Reshaping a minibinder against a NUDIX hydrolase

The starting design is a 93-residue helical minibinder that lays its second helix against a NUDIX hydrolase from Pedobacter cryotolerans. Every structure and outcome here reflects a computed prediction, not a laboratory measurement.

Target: MEPFEIELLQVLYTVHPQENGSFKIYQGANLLGEIEPVINDDLSIQWVTADLMASDFVNRLGGLIEEKEM

Starting binder: QNSISNLEYIIIRMIGDKIIKKLIEQAGANKKRQRFYALLAIKKLKKYGGELFKELIEIFEDYLKGSEKFKDYEDFMKEVIEKYAEIKEKLLQ

This is the structural model for those sequences.
């Protein structure tokens, strides 16, 4: 999968899809962390991370990934 | 029954064709990625065509809920492609 850009509050992030289904988030050359969509039983998406990233930030990035990829 | 304009037909095809292409591209991906894009497909189809794509959405929902009627992703995609072809054919009539 090719990297793509998303924009949040006028800041550009580069998203690198991983083979395991997660997404690495970069700002320039700086890796901010890796986020992953989890599909709940009711077919809702919960965006999660094991990295030090604010949950609101992860949710916003996840929403932009959903819009960009479809 | 098929009284949509040529422009409406083209727009519906652009949405559906793009979704199918994206799902085909996931054939080599792992199950987690395949499920993610199938869910995004449901969201887009509901947004743009709800009732028109109802039967297609049901196929995606069955797949995501772990229905035993699909052996693997290839089996799921065969049914999706066949149903989408039926929908396109109905739009031309």
């Amino acid at each position: 999968m090719e990297p793509f850009e998303i924009e949040l509050l006028q800041v550009l992030y580069t998203v690198h899809p991983q083979e395991n289904g997660s997404f690495k988030i970069y700002q320039g050359a700086n890796l901010l962390g890796e986020i992953e969509p989890v599909i709940n039983d009711d077919l809702s998406i919960q965006w999660v991370t094991a990295d030090l990233m604010a949950s609101d930030f992860v949710n916003r990035l996840g929403g932009l990934i959903e819009e960009k990829e479809m | 029954q098929n009284s949509i304009s040529n422009l409406e037909y083209i727009i519906i095809r652009m949405i559906g064709d793009k979704i199918i292409k994206k799902l085909i591209e996931q054939a080599g991906a792992n199950k987690k990625r395949q499920r993610f894009y199938a869910l995004l497909a449901i969201k887009k189809l509901k947004k743009y065509g709800g009732e028109l794509f109802k039967e297609l959405i049901e196929i995606f929902e069955d797949y995501l809920k772990g229905s035993e009627k699909f052996k693997d992703y290839e089996d799921f995609m065969k049914e999706v492609i066949e149903k989408y072809a039926e929908i396109k054919e109905k739009l031309l009539q």

Binder Phe36 and Leu39 cover a largely hydrophobic patch around target Ile45, while binder Tyr37, Leu40 and Lys43 face target Glu66, Glu69 and Met70. All mutations are in the binder, and each mutant is compared with the best design so far, the parent sequence.

The first mutant is p.Leu39Ile + p.Leu40Arg + p.Glu61His. Leu39 touches target Ile39, Leu43 and Ile45, Leu40 meets target Glu66 and Met70, and Glu61 grazes target Leu43. Predicted binding weakens. Arg40 hydrogen-bonds to the target backbone, but binder Tyr37 loses target Glu69, which may outweigh that gain.

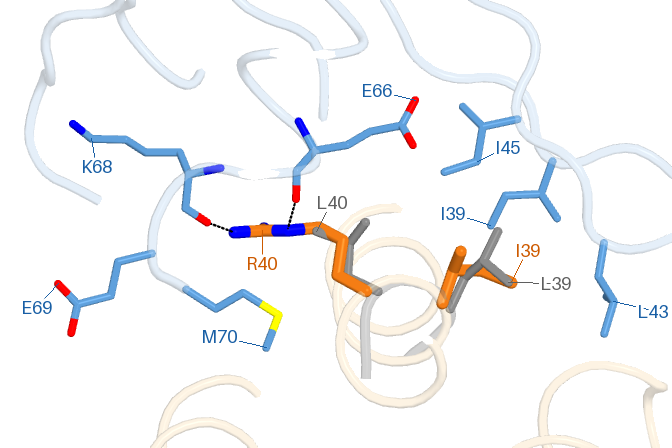
Mutations p.Leu39Ile + p.Leu40Arg, old side chains gray and new orange, with target residues including Ile45 and Glu66 in blue. Each close-up shows one of several predicted models, with close polar atoms joined by dashes; the text counts only contacts that most of the models share.

In p.Arg33His + p.Phe36Val + p.Leu40Ile, Leu40 changes alongside Arg33, which bonds to the backbone of target Gln18, and Phe36, which nestles among target Phe23, Pro37, Ile45, Trp47 and Glu66. The modelled interaction gets far weaker, with no reliable placement. Losing the aromatic ring is a plausible cause.

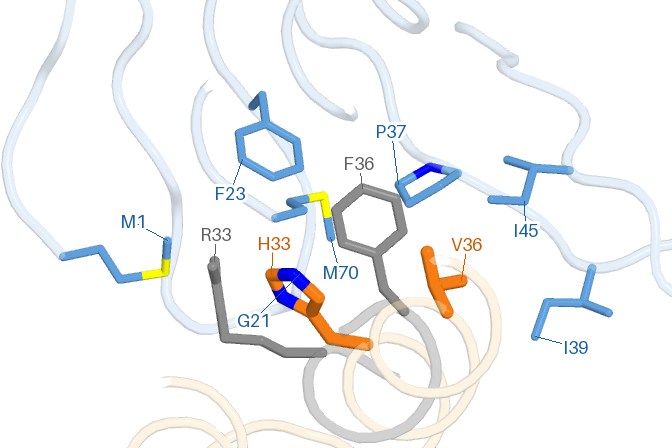
Mutations p.Arg33His + p.Phe36Val with target Gly21, Phe23 and Pro37.

Next, p.Lys18Glu + p.Lys32Glu + p.Arg33Tyr replaces noncontacting Lys18, backbone-bonding Arg33, and Lys32, the salt-bridge partner of target Glu36. This mutant is predicted to bind much more weakly. Its position is uncertain, though Glu32 might repel target Glu36.

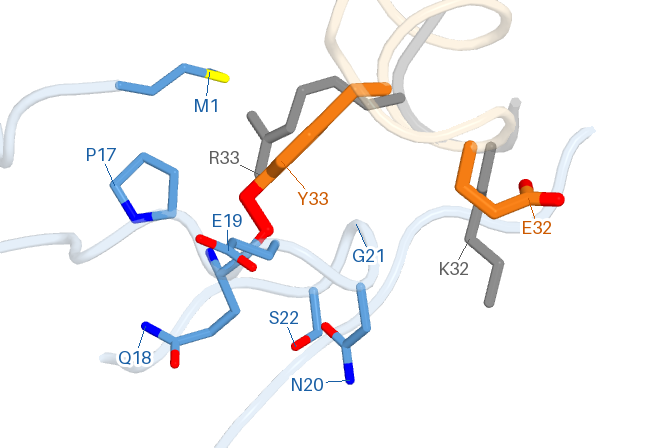
Mutations p.Lys32Glu + p.Arg33Tyr with target Gln18, Glu19 and Asn20.

Mutant p.Tyr37Arg + p.Leu40Phe + p.Lys65Gln alters Tyr37, which hydrogen-bonds to target Glu69, plus Leu40 and noncontacting Lys65. Expected binding is far weaker, and no dependable arrangement emerges. The missing tyrosine or the bulk of Phe40 could be responsible.

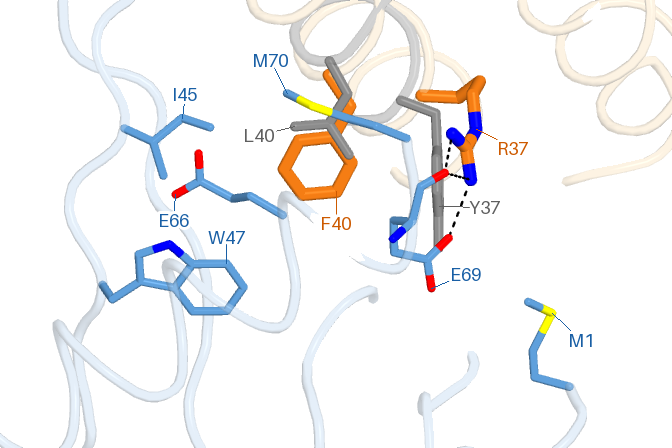
Mutations p.Tyr37Arg + p.Leu40Phe with target Glu66, Glu69 and Met70.

With p.Lys22Leu + p.Arg33Lys + p.Leu40Gln, Arg33 and Leu40 change along with Lys22, which pairs with target Glu69. The modelled interaction gets weaker. Leu22 cannot form that salt bridge, Lys33 rests on target Gly21, and Gln40 keeps target Glu66 but loses Met70, suggesting costs in both charge pairing and packing.

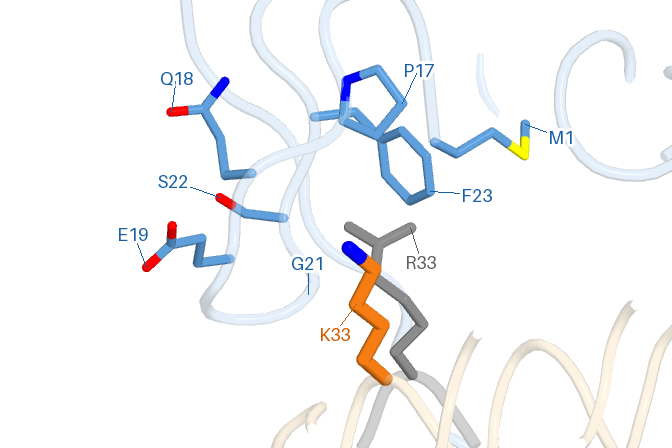
Mutation p.Arg33Lys with target Gln18 and Gly21.

Alone, p.Leu40Arg swaps the leucine lying against target Glu66 and Met70. Predicted binding becomes much weaker, without a trustworthy placement. A long, charged side chain seems unsuited here despite the nearby acids. The contacts do not explain why the first mutant suffers less.

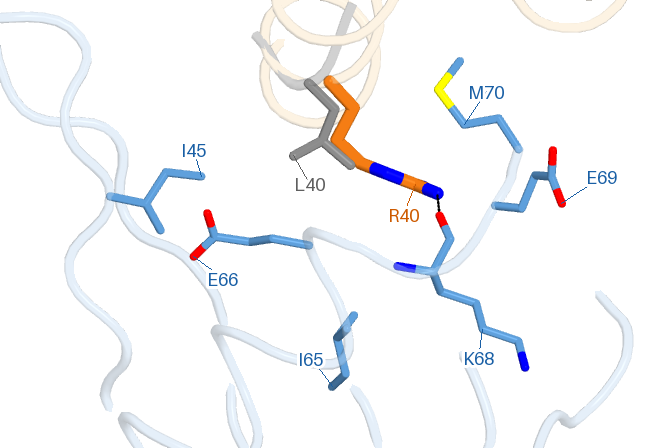
Mutation p.Leu40Arg with target Glu66, Lys68 and Met70.

The same leucine changes in p.Leu40Asp + p.Glu61Met + p.Lys65His, together with Glu61, which brushes target Leu43, and noncontacting Lys65. The computed interaction is far weaker and its geometry unresolved. Aspartate may sacrifice hydrophobic packing while repelling the target's glutamates.

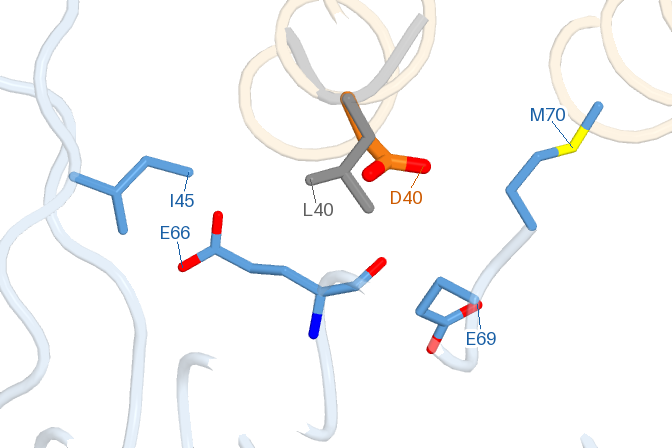
Mutation p.Leu40Asp with target Glu66, Glu69 and Met70.

Mutant p.Leu40Val + p.Lys43Asn + p.Leu64Glu replaces Leu40, the lysine paired with target Glu66, and a leucine touching target Leu43. It is predicted to bind more weakly. Val40 and Glu64 retain their predecessors' partners, but Asn43 scarcely reaches target Glu66, so the lost salt bridge is a likely contributor.

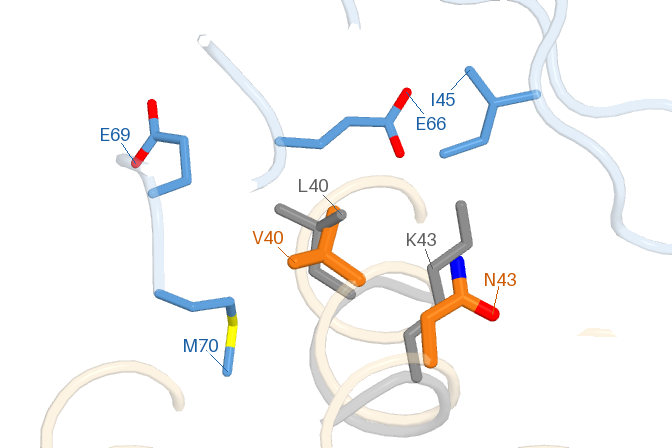
Mutations p.Leu40Val + p.Lys43Asn with target Glu66 and Met70.

The single mutation p.Leu40Ile moves the branch point of the side chain facing target Glu66 and Met70. The modelled interaction gets stronger, and this mutant replaces the starting design as the parent sequence. Ile40 keeps both contacts and adds target Glu69, while binder Arg33 gains target Met1 and binder Glu61 settles against target Leu43. A differently shaped hydrophobe apparently seats this sequence better.

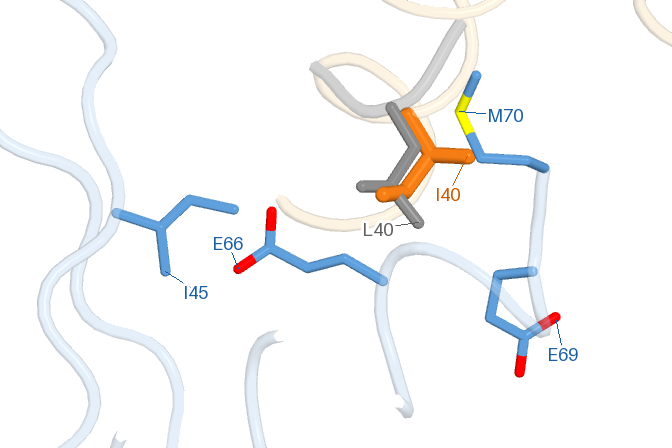
Mutation p.Leu40Ile with target Glu66, Glu69 and Met70.

In p.Ile19Val + p.Gln26Lys + p.Ile81Lys, none of the replaced residues steadily touches the target in the parent sequence. Predicted binding tightens, and all three mutations carry forward. Lys26 forms a salt bridge with target Glu69, whose backbone now bonds to binder Lys22. Val19 and Lys81 make no lasting contact, so the new charge pair is the likeliest explanation, although it is not tested alone.

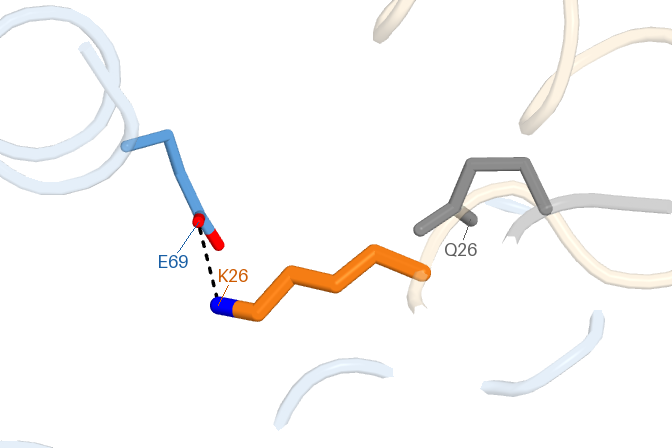
Mutation p.Gln26Lys with target Glu69, the old binder overlaid on the new pose.

Next comes p.Lys44His, at a lysine resting on target Met70. Expected binding is essentially unchanged, so the parent sequence stays. His44 keeps the contact and binder Lys43 joins it, suggesting that position 44 does not need a full positive charge.

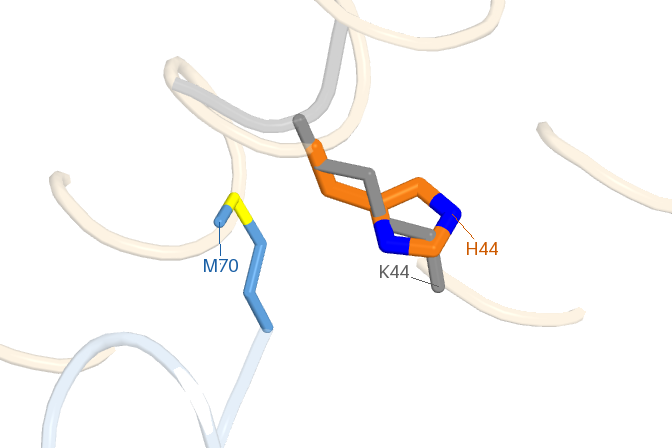
Mutation p.Lys44His with target Met70.

Mutant p.Tyr9Lys + p.Ile11Pro + p.Ile40Ala changes two noncontacting first-helix residues and the isoleucine against target Glu66, Glu69 and Met70. The modelled interaction weakens. Ala40 reaches only target Met70, and binder Phe36 loses target Ile45. Alanine may be too small, and proline may also distort its helix.

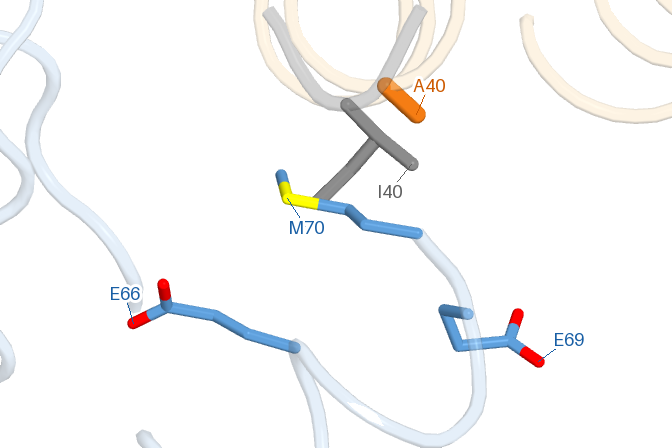
Mutation p.Ile40Ala with target Glu66, Glu69 and Met70.

In p.Lys26Tyr + p.Asn30Thr + p.Ile40Val, Ile40 changes with Lys26, paired with target Glu69, and Asn30, which lies against target Glu19 and Asn20. Much weaker binding is predicted. Val40 preserves the packing partners, but Thr30 only skims target Glu19. Tyr26 offers target Glu69 a hydrogen bond instead of a salt bridge, and binder Lys22 and Tyr37 lose their bonds to it, probably a costly disruption.

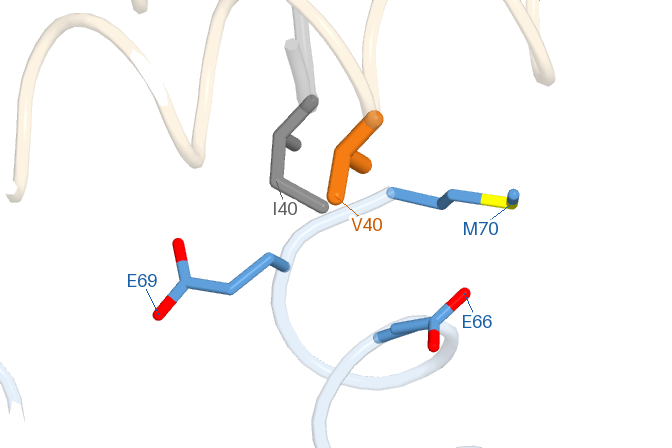
Mutation p.Ile40Val with target Glu66, Glu69 and Met70.

Mutant p.Lys32Glu + p.Tyr37Glu + p.Glu61Ile replaces partners of target Glu36, Glu69 and Leu43, respectively. The computed interaction gets far weaker. Ile61 holds its contact, but Glu37 sits near target Glu69, and the salt bridges from binder positions 26 and 32 disappear. Repulsion between acids is the likely reason.

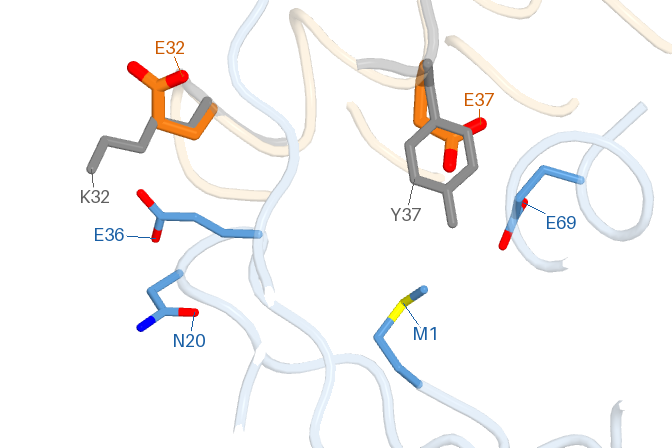
Mutations p.Lys32Glu + p.Tyr37Glu with target Glu36 and Glu69.

With p.Ala29Lys + p.Ile40Leu + p.Lys44Tyr, a noncontacting loop alanine changes alongside two residues touching target Met70. This mutant is predicted to bind more tightly and becomes the parent sequence. Leu40 and Tyr44 keep the existing partners, and Lys29 has no steady one. Binder Lys22 and Lys43 gain contacts with target Met70, perhaps enclosing it better. No single mutation can take the credit, particularly as isoleucine outperforms leucine in the starting sequence.

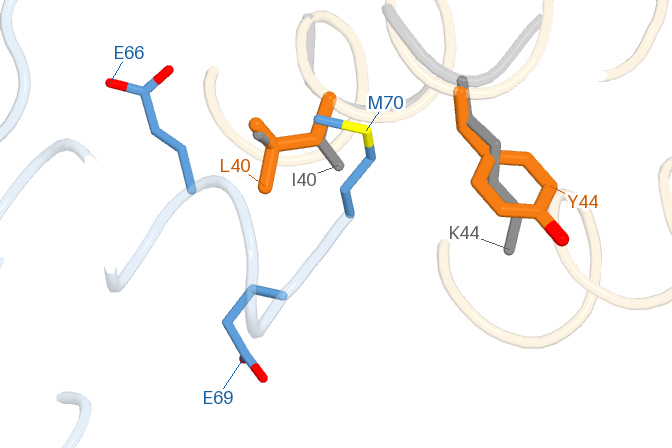
Mutations p.Ile40Leu + p.Lys44Tyr with target Glu66, Glu69 and Met70.

On its own, p.Phe36Val replaces the ring lodged among target Phe23, Pro37, Ile45, Trp47 and Glu66. The modelled interaction becomes much weaker. Val36 touches only target Pro37, apparently being too short to span the patch.

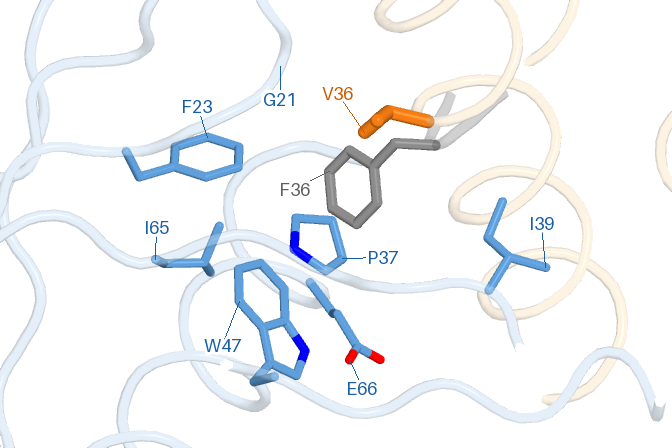
Mutation p.Phe36Val with target Phe23, Pro37 and Trp47.

Mutant p.Met14Asp + p.Lys22Leu + p.Arg33Lys alters noncontacting Met14, the lysine bonded to the backbone of target Glu69 and Met70, and the arginine against target Met1 and Gly21. Predicted binding is weaker. Leu22 cannot make those bonds, Lys33 keeps only target Gly21, and binder Leu40 loses target Met70. Any of these losses could contribute.

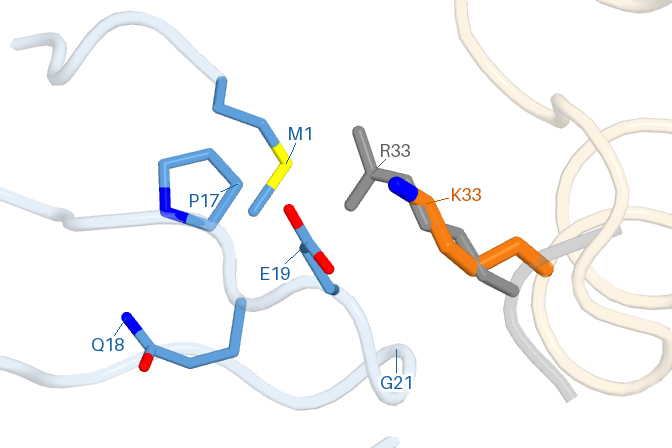
Mutation p.Arg33Lys with target Met1 and Gly21.

The best design carries p.Ile19Val + p.Gln26Lys + p.Ala29Lys + p.Lys44Tyr + p.Ile81Lys, with leucine restored at position 40. It has a confidently modelled interface and is predicted to bind far more tightly than the start.

Final binder: QNSISNLEYIIIRMIGDKVIKKLIEKAGKNKKRQRFYALLAIKYLKKYGGELFKELIEIFEDYLKGSEKFKDYEDFMKEVKEKYAEIKEKLLQ

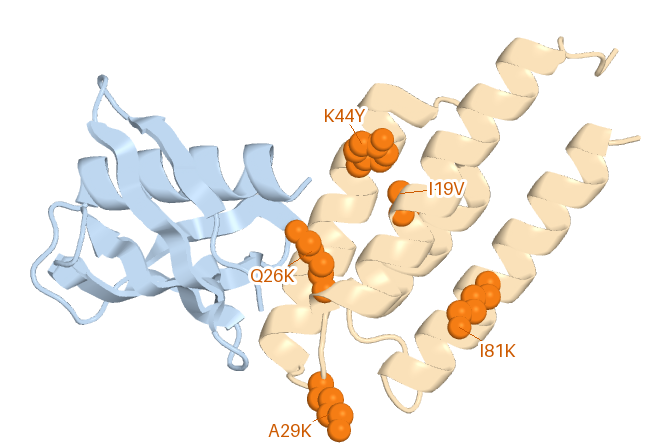
The final complex, with the target pale blue, the binder pale orange and side chains differing from the start as orange spheres.

Against this target, the predictions favor a hydrophobic center on the binder's second helix. Position 36 wants a large aromatic such as phenylalanine, reaching target Phe23 and Trp47, with binder Leu39 covering the adjoining patch. Position 40 does best with leucine or isoleucine beside target Met70, while position 44 accepts lysine, histidine or tyrosine.

Around that center, they favor positive charges and hydrogen-bond donors: binder Lys22, Lys26 and Tyr37 for target Glu69, binder Lys32 for target Glu36, and binder Lys43 for target Glu66, with binder Arg33 retained. These preferences rest on combined mutations and are less certain. Designs fare worse in the predictions when they shrink Phe36, put a charged, polar or small residue at position 40, or face the target's glutamates with acids of their own.